Reshaping a minibinder against a CHAT domain-containing protein

The surface this binder covers consists of an exposed β-strand edge and the helices and loops on either side of it. It belongs to a CHAT domain-containing protein from a viral metagenome. All structures and binding changes described here are computed predictions, not measurements.

The target sequence is: MKAIVEAALEGIPEPNWFVHYDHGSDYAMWGDDEKPIIDLDNLDKLAGKHVYCMNCSSGKGLGAHAIAKGILEYLGYNDVVSFTTDAADEFGEVFNWGLVEAIKTGSFLKDVVENMRQHGYDIAADLSSKGQLLAAGSMVQDMNILHVYYEGGPDPPEPSCPLSSALLKLGGWNFLWFWRMLRQKFHPESRPG

The starting binder, 63 residues long, is: MDDDENVVYIVIPDPDDPDSATAVYARWGEALAVRLLEALGPGVDVLVTFASRDRRPVRLRVR

Backbone model:
Amino acid sequence: MKAIVEAALEGIPEPNWFVHYDHGSDYAMWGDDEKPIIDLDNLDKLAGKHVYCMNCSSGKGLGAHAIAKGILEYLGYNDVVSFTTDAADEFGEVFNWGLVEAIKTGSFLKDVVENMRQHGYDIAADLSSKGQLLAAGSMVQDMNILHVYYEGGPDPPEPSCPLSSALLKLGGWNFLWFWRMLRQKFHPESRPG
Amino acid sequence: MDDDENVVYIVIPDPDDPDSATAVYARWGEALAVRLLEALGPGVDVLVTFASRDRRPVRLRVR
Repeated sequence: MKAIVEAALEGIPEPNWFVHYDHGSDYAMWGDDEKPIIDLDNLDKLAGKHVYCMNCSSGKGLGAHAIAKGILEYLGYNDVVSFTTDAADEFGEVFNWGLVEAIKTGSFLKDVVENMRQHGYDIAADLSSKGQLLAAGSMVQDMNILHVYYEGGPDPPEPSCPLSSALLKLGGWNFLWFWRMLRQKFHPESRPG
Repeated sequence: MDDDENVVYIVIPDPDDPDSATAVYARWGEALAVRLLEALGPGVDVLVTFASRDRRPVRLRVR
């Protein structure tokens, strides 16, 4: 899988946007077999490109190294991304919105990300008004951890600071309320094994 | 650039179980490809690799 992706990145036509919709971790974009397709060893293959991730946590690791590797901009999530299956269409709407908007308007992701975040908050408010509080809270959390790296751009809030300080900066949501929501059914509760 | 300026390479999963979380990610990625083509038409070229266990991805050119 890694070699196939690398060949496509250098192929004809040559991509200028790389988009990954799959599992992730701090330092890997994963394929289906728990094998990385992008990691620190080949991140430089994305040099000169826009990177748009819908995966868990890769913004925290890969994203933080992206600019040094020559990537133009890296949009990702700096913690675990969650969704509810009863609102999967609403989550997909928000997660897809940023890329479509950037390309449609000829904008860099850095100029779109705050509108994408607000769109997510607006949809979360709509979900809340319909009584889908678990979905609404999950959407807010996903938008709080959304970040774009670009040359000269701000670093995300760092976990090395007290957690309470980071939570206040990310929109003041009630941390206990959030953890209660996570326990109910944020992750698809399919247990491996 | 305009004219073929946007070549979007999307890697999405190819899960066995359509009810899995991974299948939701796949459907989001497929919907993304459709939205790009509907919104931009000739202004975008979309390439898709379906990640598969022990299989080569299927490359699609949608235009």

Binder residues V7, Y9 and V11 pair through backbone hydrogen bonds with the target stretch from N16 to Y21. Alongside, the binder's helix lays W28, L32 and L36 on a largely hydrophobic face. Each candidate carries changes to the parent, the best binder so far, and is compared with it.

The first candidate combines G29→N in the helix with D54→E in a loop. G29 only grazes target Y21, and D54 has no lasting contact. The complex is predicted to be far less tight than the parent's, and neither change is kept. The new residues add no contacts, and the binder takes a different pose, perhaps because position 29 has little room for a side chain.

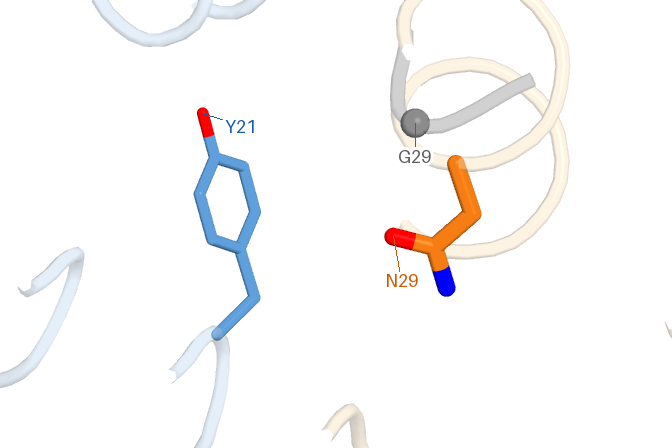
G29→N near target Y21, with the parent laid onto the new pose, the old side chain gray, the new one orange and target residues blue. Only one of the repeated predictions is pictured each time, with dashes for its possible hydrogen bonds; the text counts only contacts that most of the models share.

Next come Y9→H in the pairing strand and A51→S in a loop. Y9 rests against target V5, A8, L9, P15 and F18, while A51 brushes target M1, D22 and D32. Predicted binding improves, and this candidate becomes the parent. H9 keeps the strand pairing and the packing against target V5, P15 and F18. S51 hydrogen-bonds to target D22 and meets target G31. A small hydroxyl suits a nearby carboxylate and may explain the gain, although neither change is tested alone.

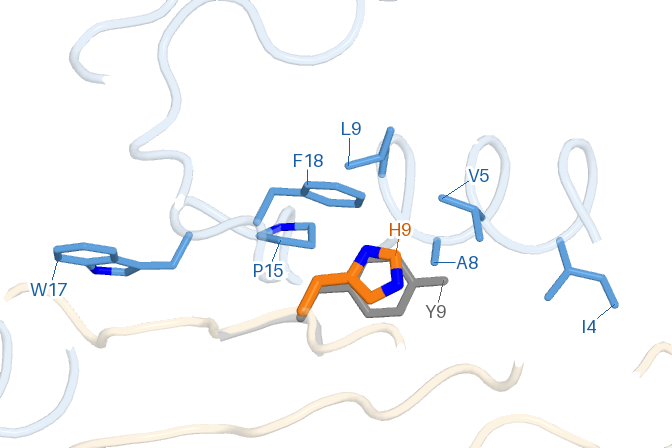
Y9→H among target V5, A8, L9, P15 and F18.

L36→S alters a helix residue lying against target V100 and I103, and P57→S a loop residue at the fringe of target I4. The calculations indicate that the pair strongly disfavors complex formation, so the parent stands. The pose shifts, with S36 scarcely reaching target V100 and S57 still marginal. A short polar side chain probably cannot cover the patch that leucine did.

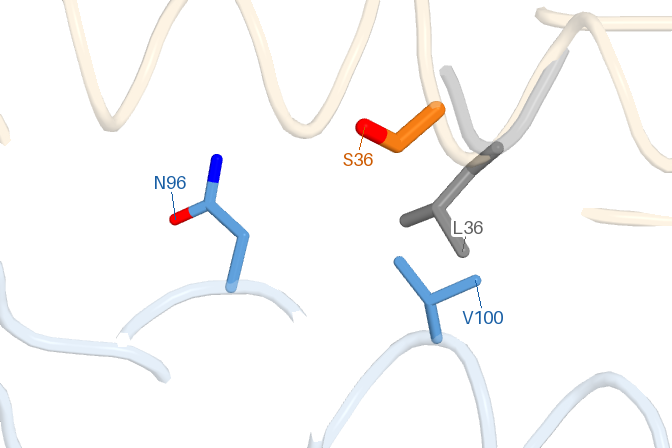
L36→S near target N96 and V100, with the parent laid onto the new pose.

Another candidate joins I12→E in the strand to Y25→F in the helix. I12 lightly touches target Y21 and D22, and Y25 leans on that same aspartate. Modelled recognition of the target is far poorer, and both changes are dropped. In a different pose, F25 still meets target D22, but E12 finds no stable partner. Repulsion between the new glutamate and the aspartate may contribute, as may loss of the tyrosine hydroxyl.

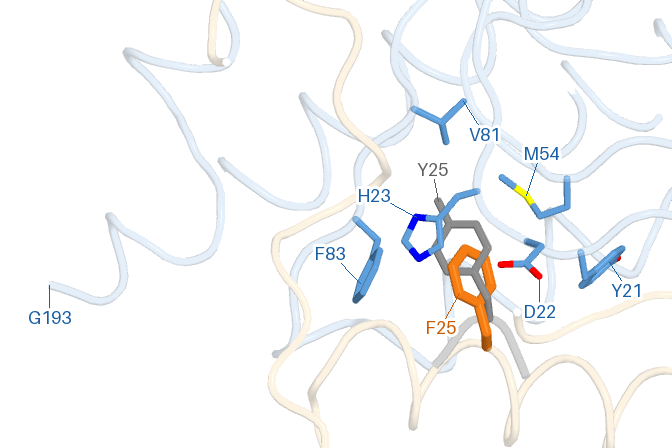
Y25→F with target Y21, D22, H23, M54 and F83.

V7→N is tried with W28→F. V7 pairs with target N16 and W17 and covers P13 to P15. W28 nestles among target Y21, M54, F83, F91, G92 and F95 and hydrogen-bonds to the backbone of target A88. By the model's reckoning this is a much weaker binder, and the parent remains. The pose changes, and N7 loses the strand pairing. F28 retains most of the packing but lacks the indole NH needed for the bond to A88. Either loss could matter.

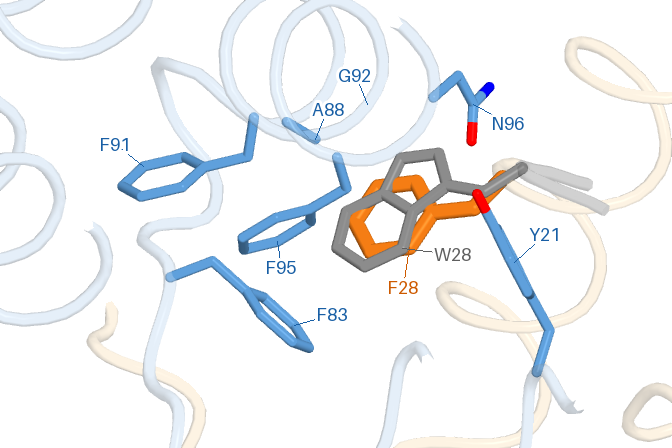
W28→F among target Y21, F83, A88, F91 and F95.

The following candidate has W28→L in the same pocket and V8→L, where valine rests on target W17. The computed complex is less tight than the parent's and is set aside. L8 reaches target L99 as well as W17, but L28 keeps only its packing against target Y21 and its backbone bond to target N96. Leucine seems too small for this aromatic pocket.

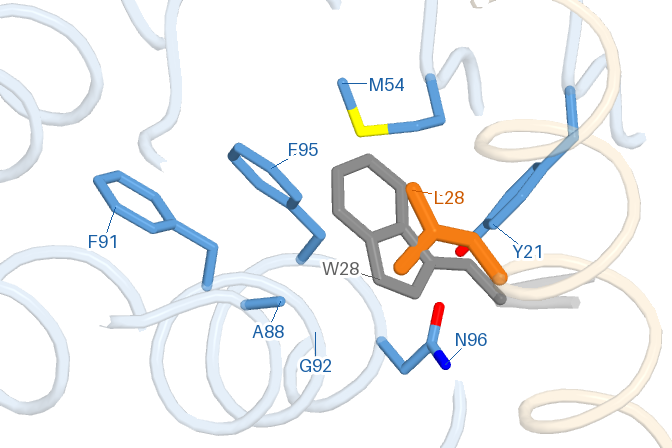
W28→L with target Y21, M54, F91, F95 and N96.

V8→T and L36→I alter the valine on target W17 and the leucine on target V100 and I103. Binding is predicted to worsen, so the parent is retained. The binder sits differently, with T8 against target T84 and hydrogen-bonded to D86, and I36 against target L99 and I103. Threonine resembles valine in shape, but its hydroxyl may suit the original nonpolar site less well.

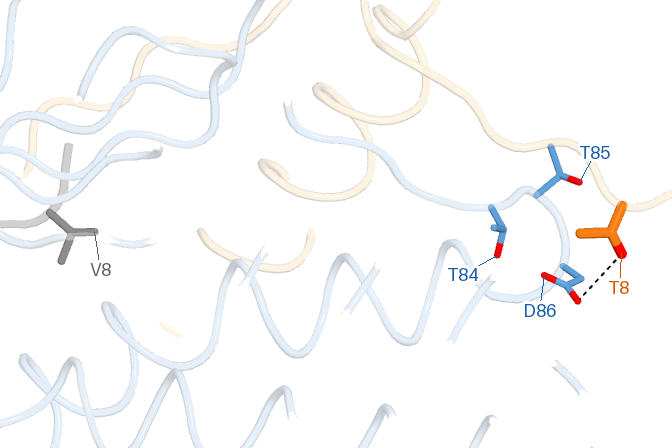
V8→T near target T84, T85 and D86, with the parent laid onto the new pose.

A21→W and T22→W are neighbors early in the helix, where A21 touches target F83 and T22 hydrogen-bonds to target H23. In the calculations they strongly disfavor the complex, and neither is carried forward. In the resulting new pose, W21 lies against target D22 and H23, while W22 has no persistent contact. Two large rings probably exceed the space available.

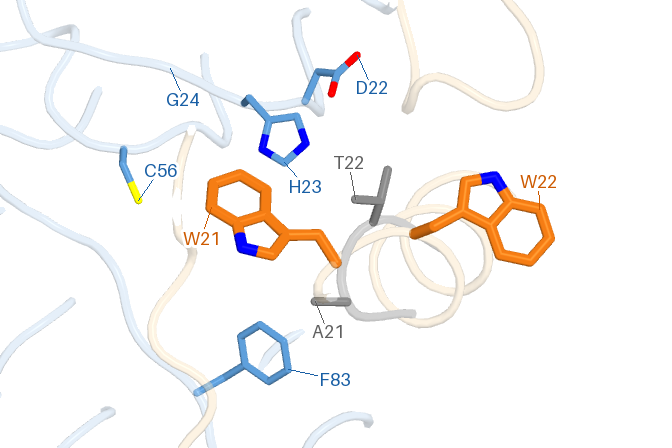
A21→W and T22→W near target D22, H23 and F83.

A21→F replaces the alanine beside target F83, and L32→S the leucine against target Y21, N96 and L99. Predicted recognition is far poorer, leaving the parent in place. The model cannot place this binder reliably, so there are no contacts to interpret. Crowding at 21 and lost hydrophobic packing at 32 are both plausible.

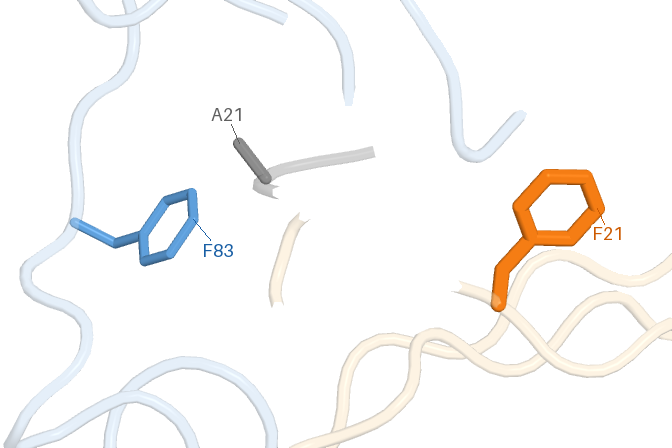
A21→F beside target F83, with the candidate laid onto the parent's pose.

G29→S and L32→F enlarge two helix residues, the glycine grazing target Y21 and the leucine spanning target Y21, N96 and L99. The model rates this a much weaker binder, and it is discarded. S29 gains nothing. F32 adds target V19, but the pose shifts and binder N6 loses its hydrogen bond to target W17. Extra bulk under the helix may push the binder out of position.

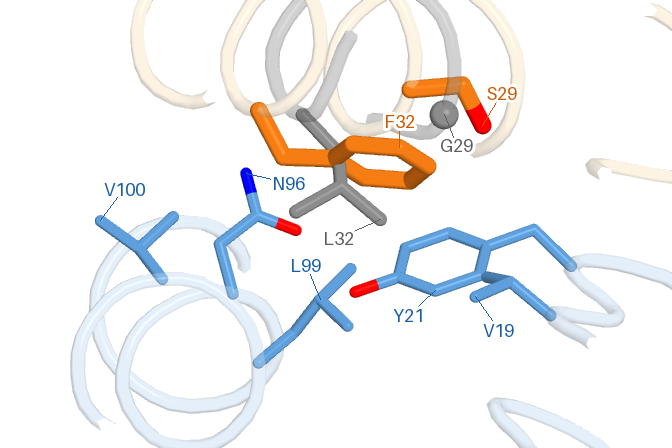
L32→F and G29→S with target V19, Y21, N96 and L99.

V8→T and A21→S put hydroxyls on the residues touching target W17 and F83, respectively. The complex is expected to be far less tight, and the parent is kept. No dependable pose emerges to explain why, though both aromatic partners may prefer nonpolar neighbors.

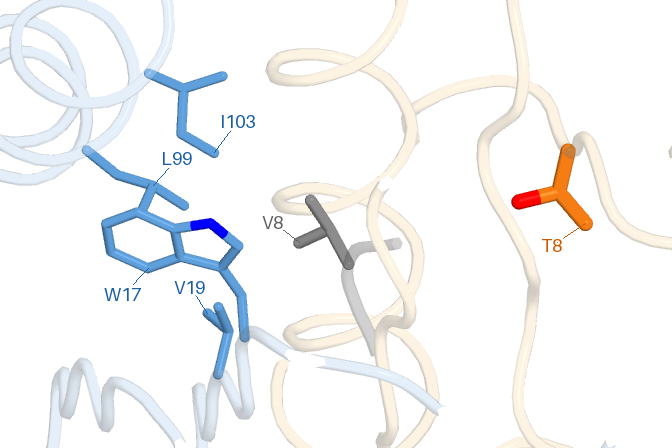
V8→T near target W17, V19, L99 and I103, with the candidate laid onto the parent's pose.

L32→Y, at the leucine facing target Y21, N96 and L99, comes with A39→Q, at a helix residue just within reach of target K104. Computed binding worsens sharply, and neither change stays. Y32 adds target V100, which Q39 also brushes, but binder L36 loses target I103. As with phenylalanine, a ring at 32 may gain contacts at the expense of the surrounding fit.

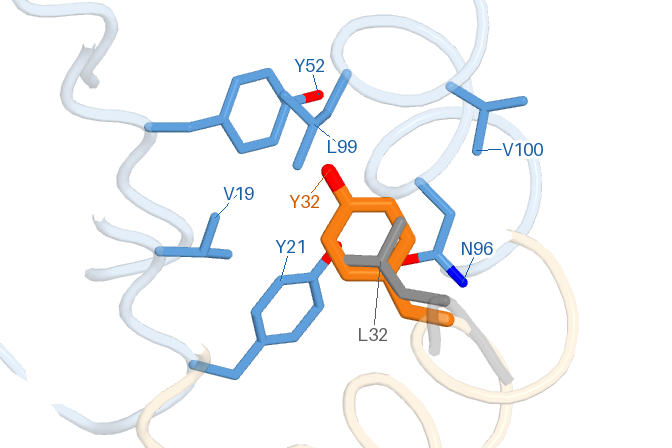
L32→Y among target Y21, N96, L99 and V100.

Y25→F is now paired with R59→D in the third strand. Y25 lies against target D22, and R59 skims target I12 and P13. The calculations find complex formation strongly disfavored, so the parent is unchanged. In a different pose, F25 only grazes target Y21 and D22, and D59 holds no contact. The missing hydroxyl or the charge reversal could be responsible.

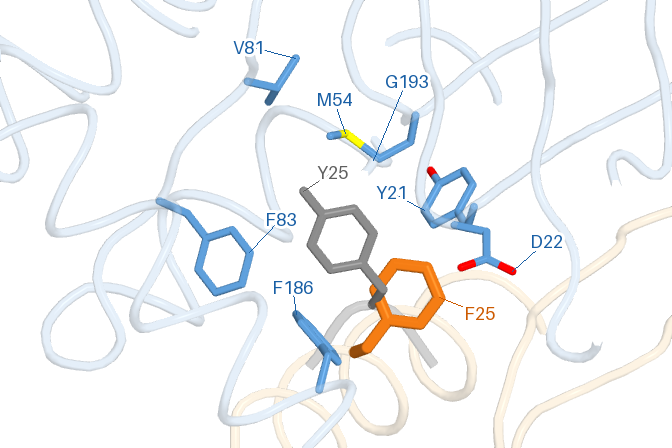
Y25→F near target Y21, D22, M54 and F83.

V24→Q changes a helix residue resting on target F83, and S52→N a loop residue loosely touching target M1 and D32. Recognition is predicted to be better, and this candidate becomes the parent. Q24 still meets target F83, and N52 remains peripheral. Elsewhere, binder F50 gains a backbone hydrogen bond with target M1, while binder L40 and P57 settle against target K104 and I4. The changed residues' own contacts do not explain the gain, which may reflect better seating overall.

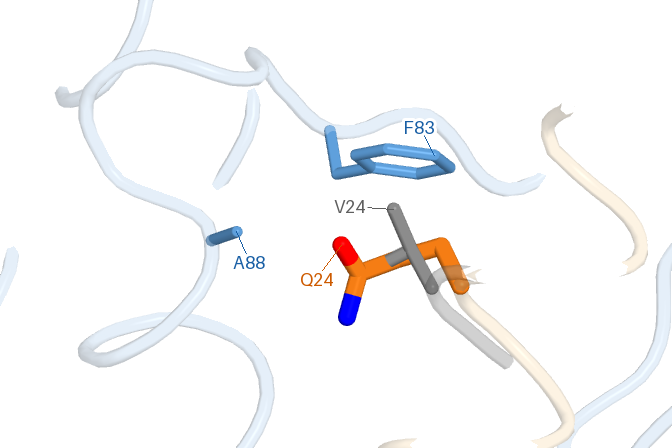
V24→Q beside target F83 and A88.

On this parent, A21→V is combined with Y25→F. A21 touches target F83, and Y25 now lies against target Y21, D22 and H23. The model makes this a far weaker binder, and it is not adopted. F25 keeps those partners, but the pose shifts, V21 trades target F83 for H23, and binder N6 loses its bond to target W17. Valine's branching may crowd the site, or the tyrosine hydroxyl may help position the helix.

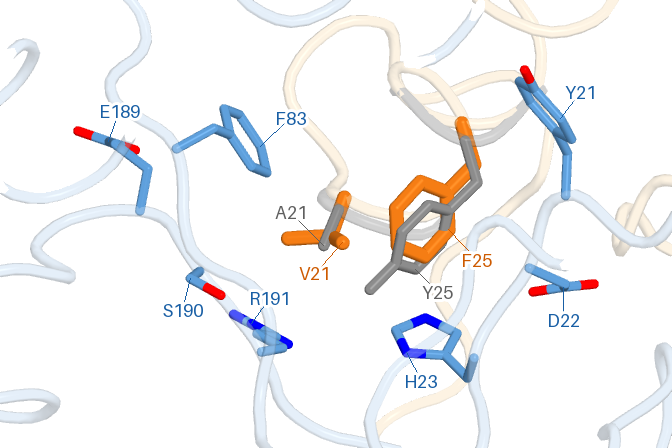
Y25→F and A21→V with target Y21, D22, H23 and F83.

The best design carries Y9→H, V24→Q, A51→S and S52→N and is predicted to bind far better than the start, with a confidently modelled interface. Its sequence is: MDDDENVVHIVIPDPDDPDSATAQYARWGEALAVRLLEALGPGVDVLVTFSNRDRRPVRLRVR

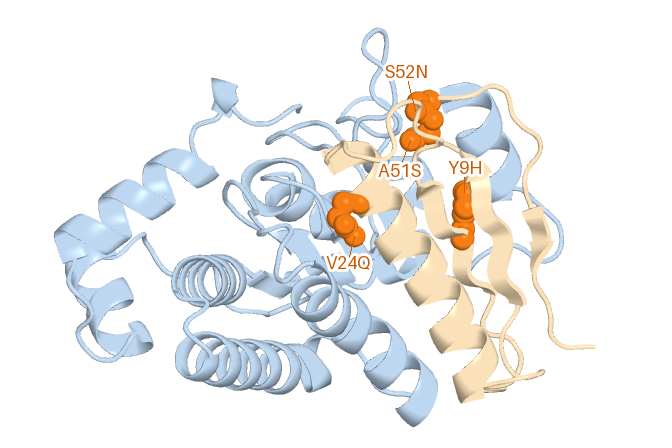
The final complex, with the target pale blue, the binder pale orange and the side chains that differ from the start as orange spheres.

The predictions favor a binder whose residues 7, 9 and 11 pair with the target's strand edge, with nonpolar valines at 7 and 8. On the binder's helix, they favor tryptophan at 28 for the aromatic pocket and leucines at 32 and 36 for the adjoining hydrophobic face. Binder R35, never varied, makes a salt bridge with target E93. The predicted gains come with polar residues around this core: histidine at 9 together with a serine at 51 that reaches target D22, and glutamine at 24 together with asparagine at 52.

Because the changes come in pairs, preferences at single positions remain inferences. Within that limit, the predictions argue against enlarging binder A21 or G29, removing the hydroxyl of Y25, shrinking W28, putting a ring at 32, or placing polar side chains at 7, 8, 32 or 36.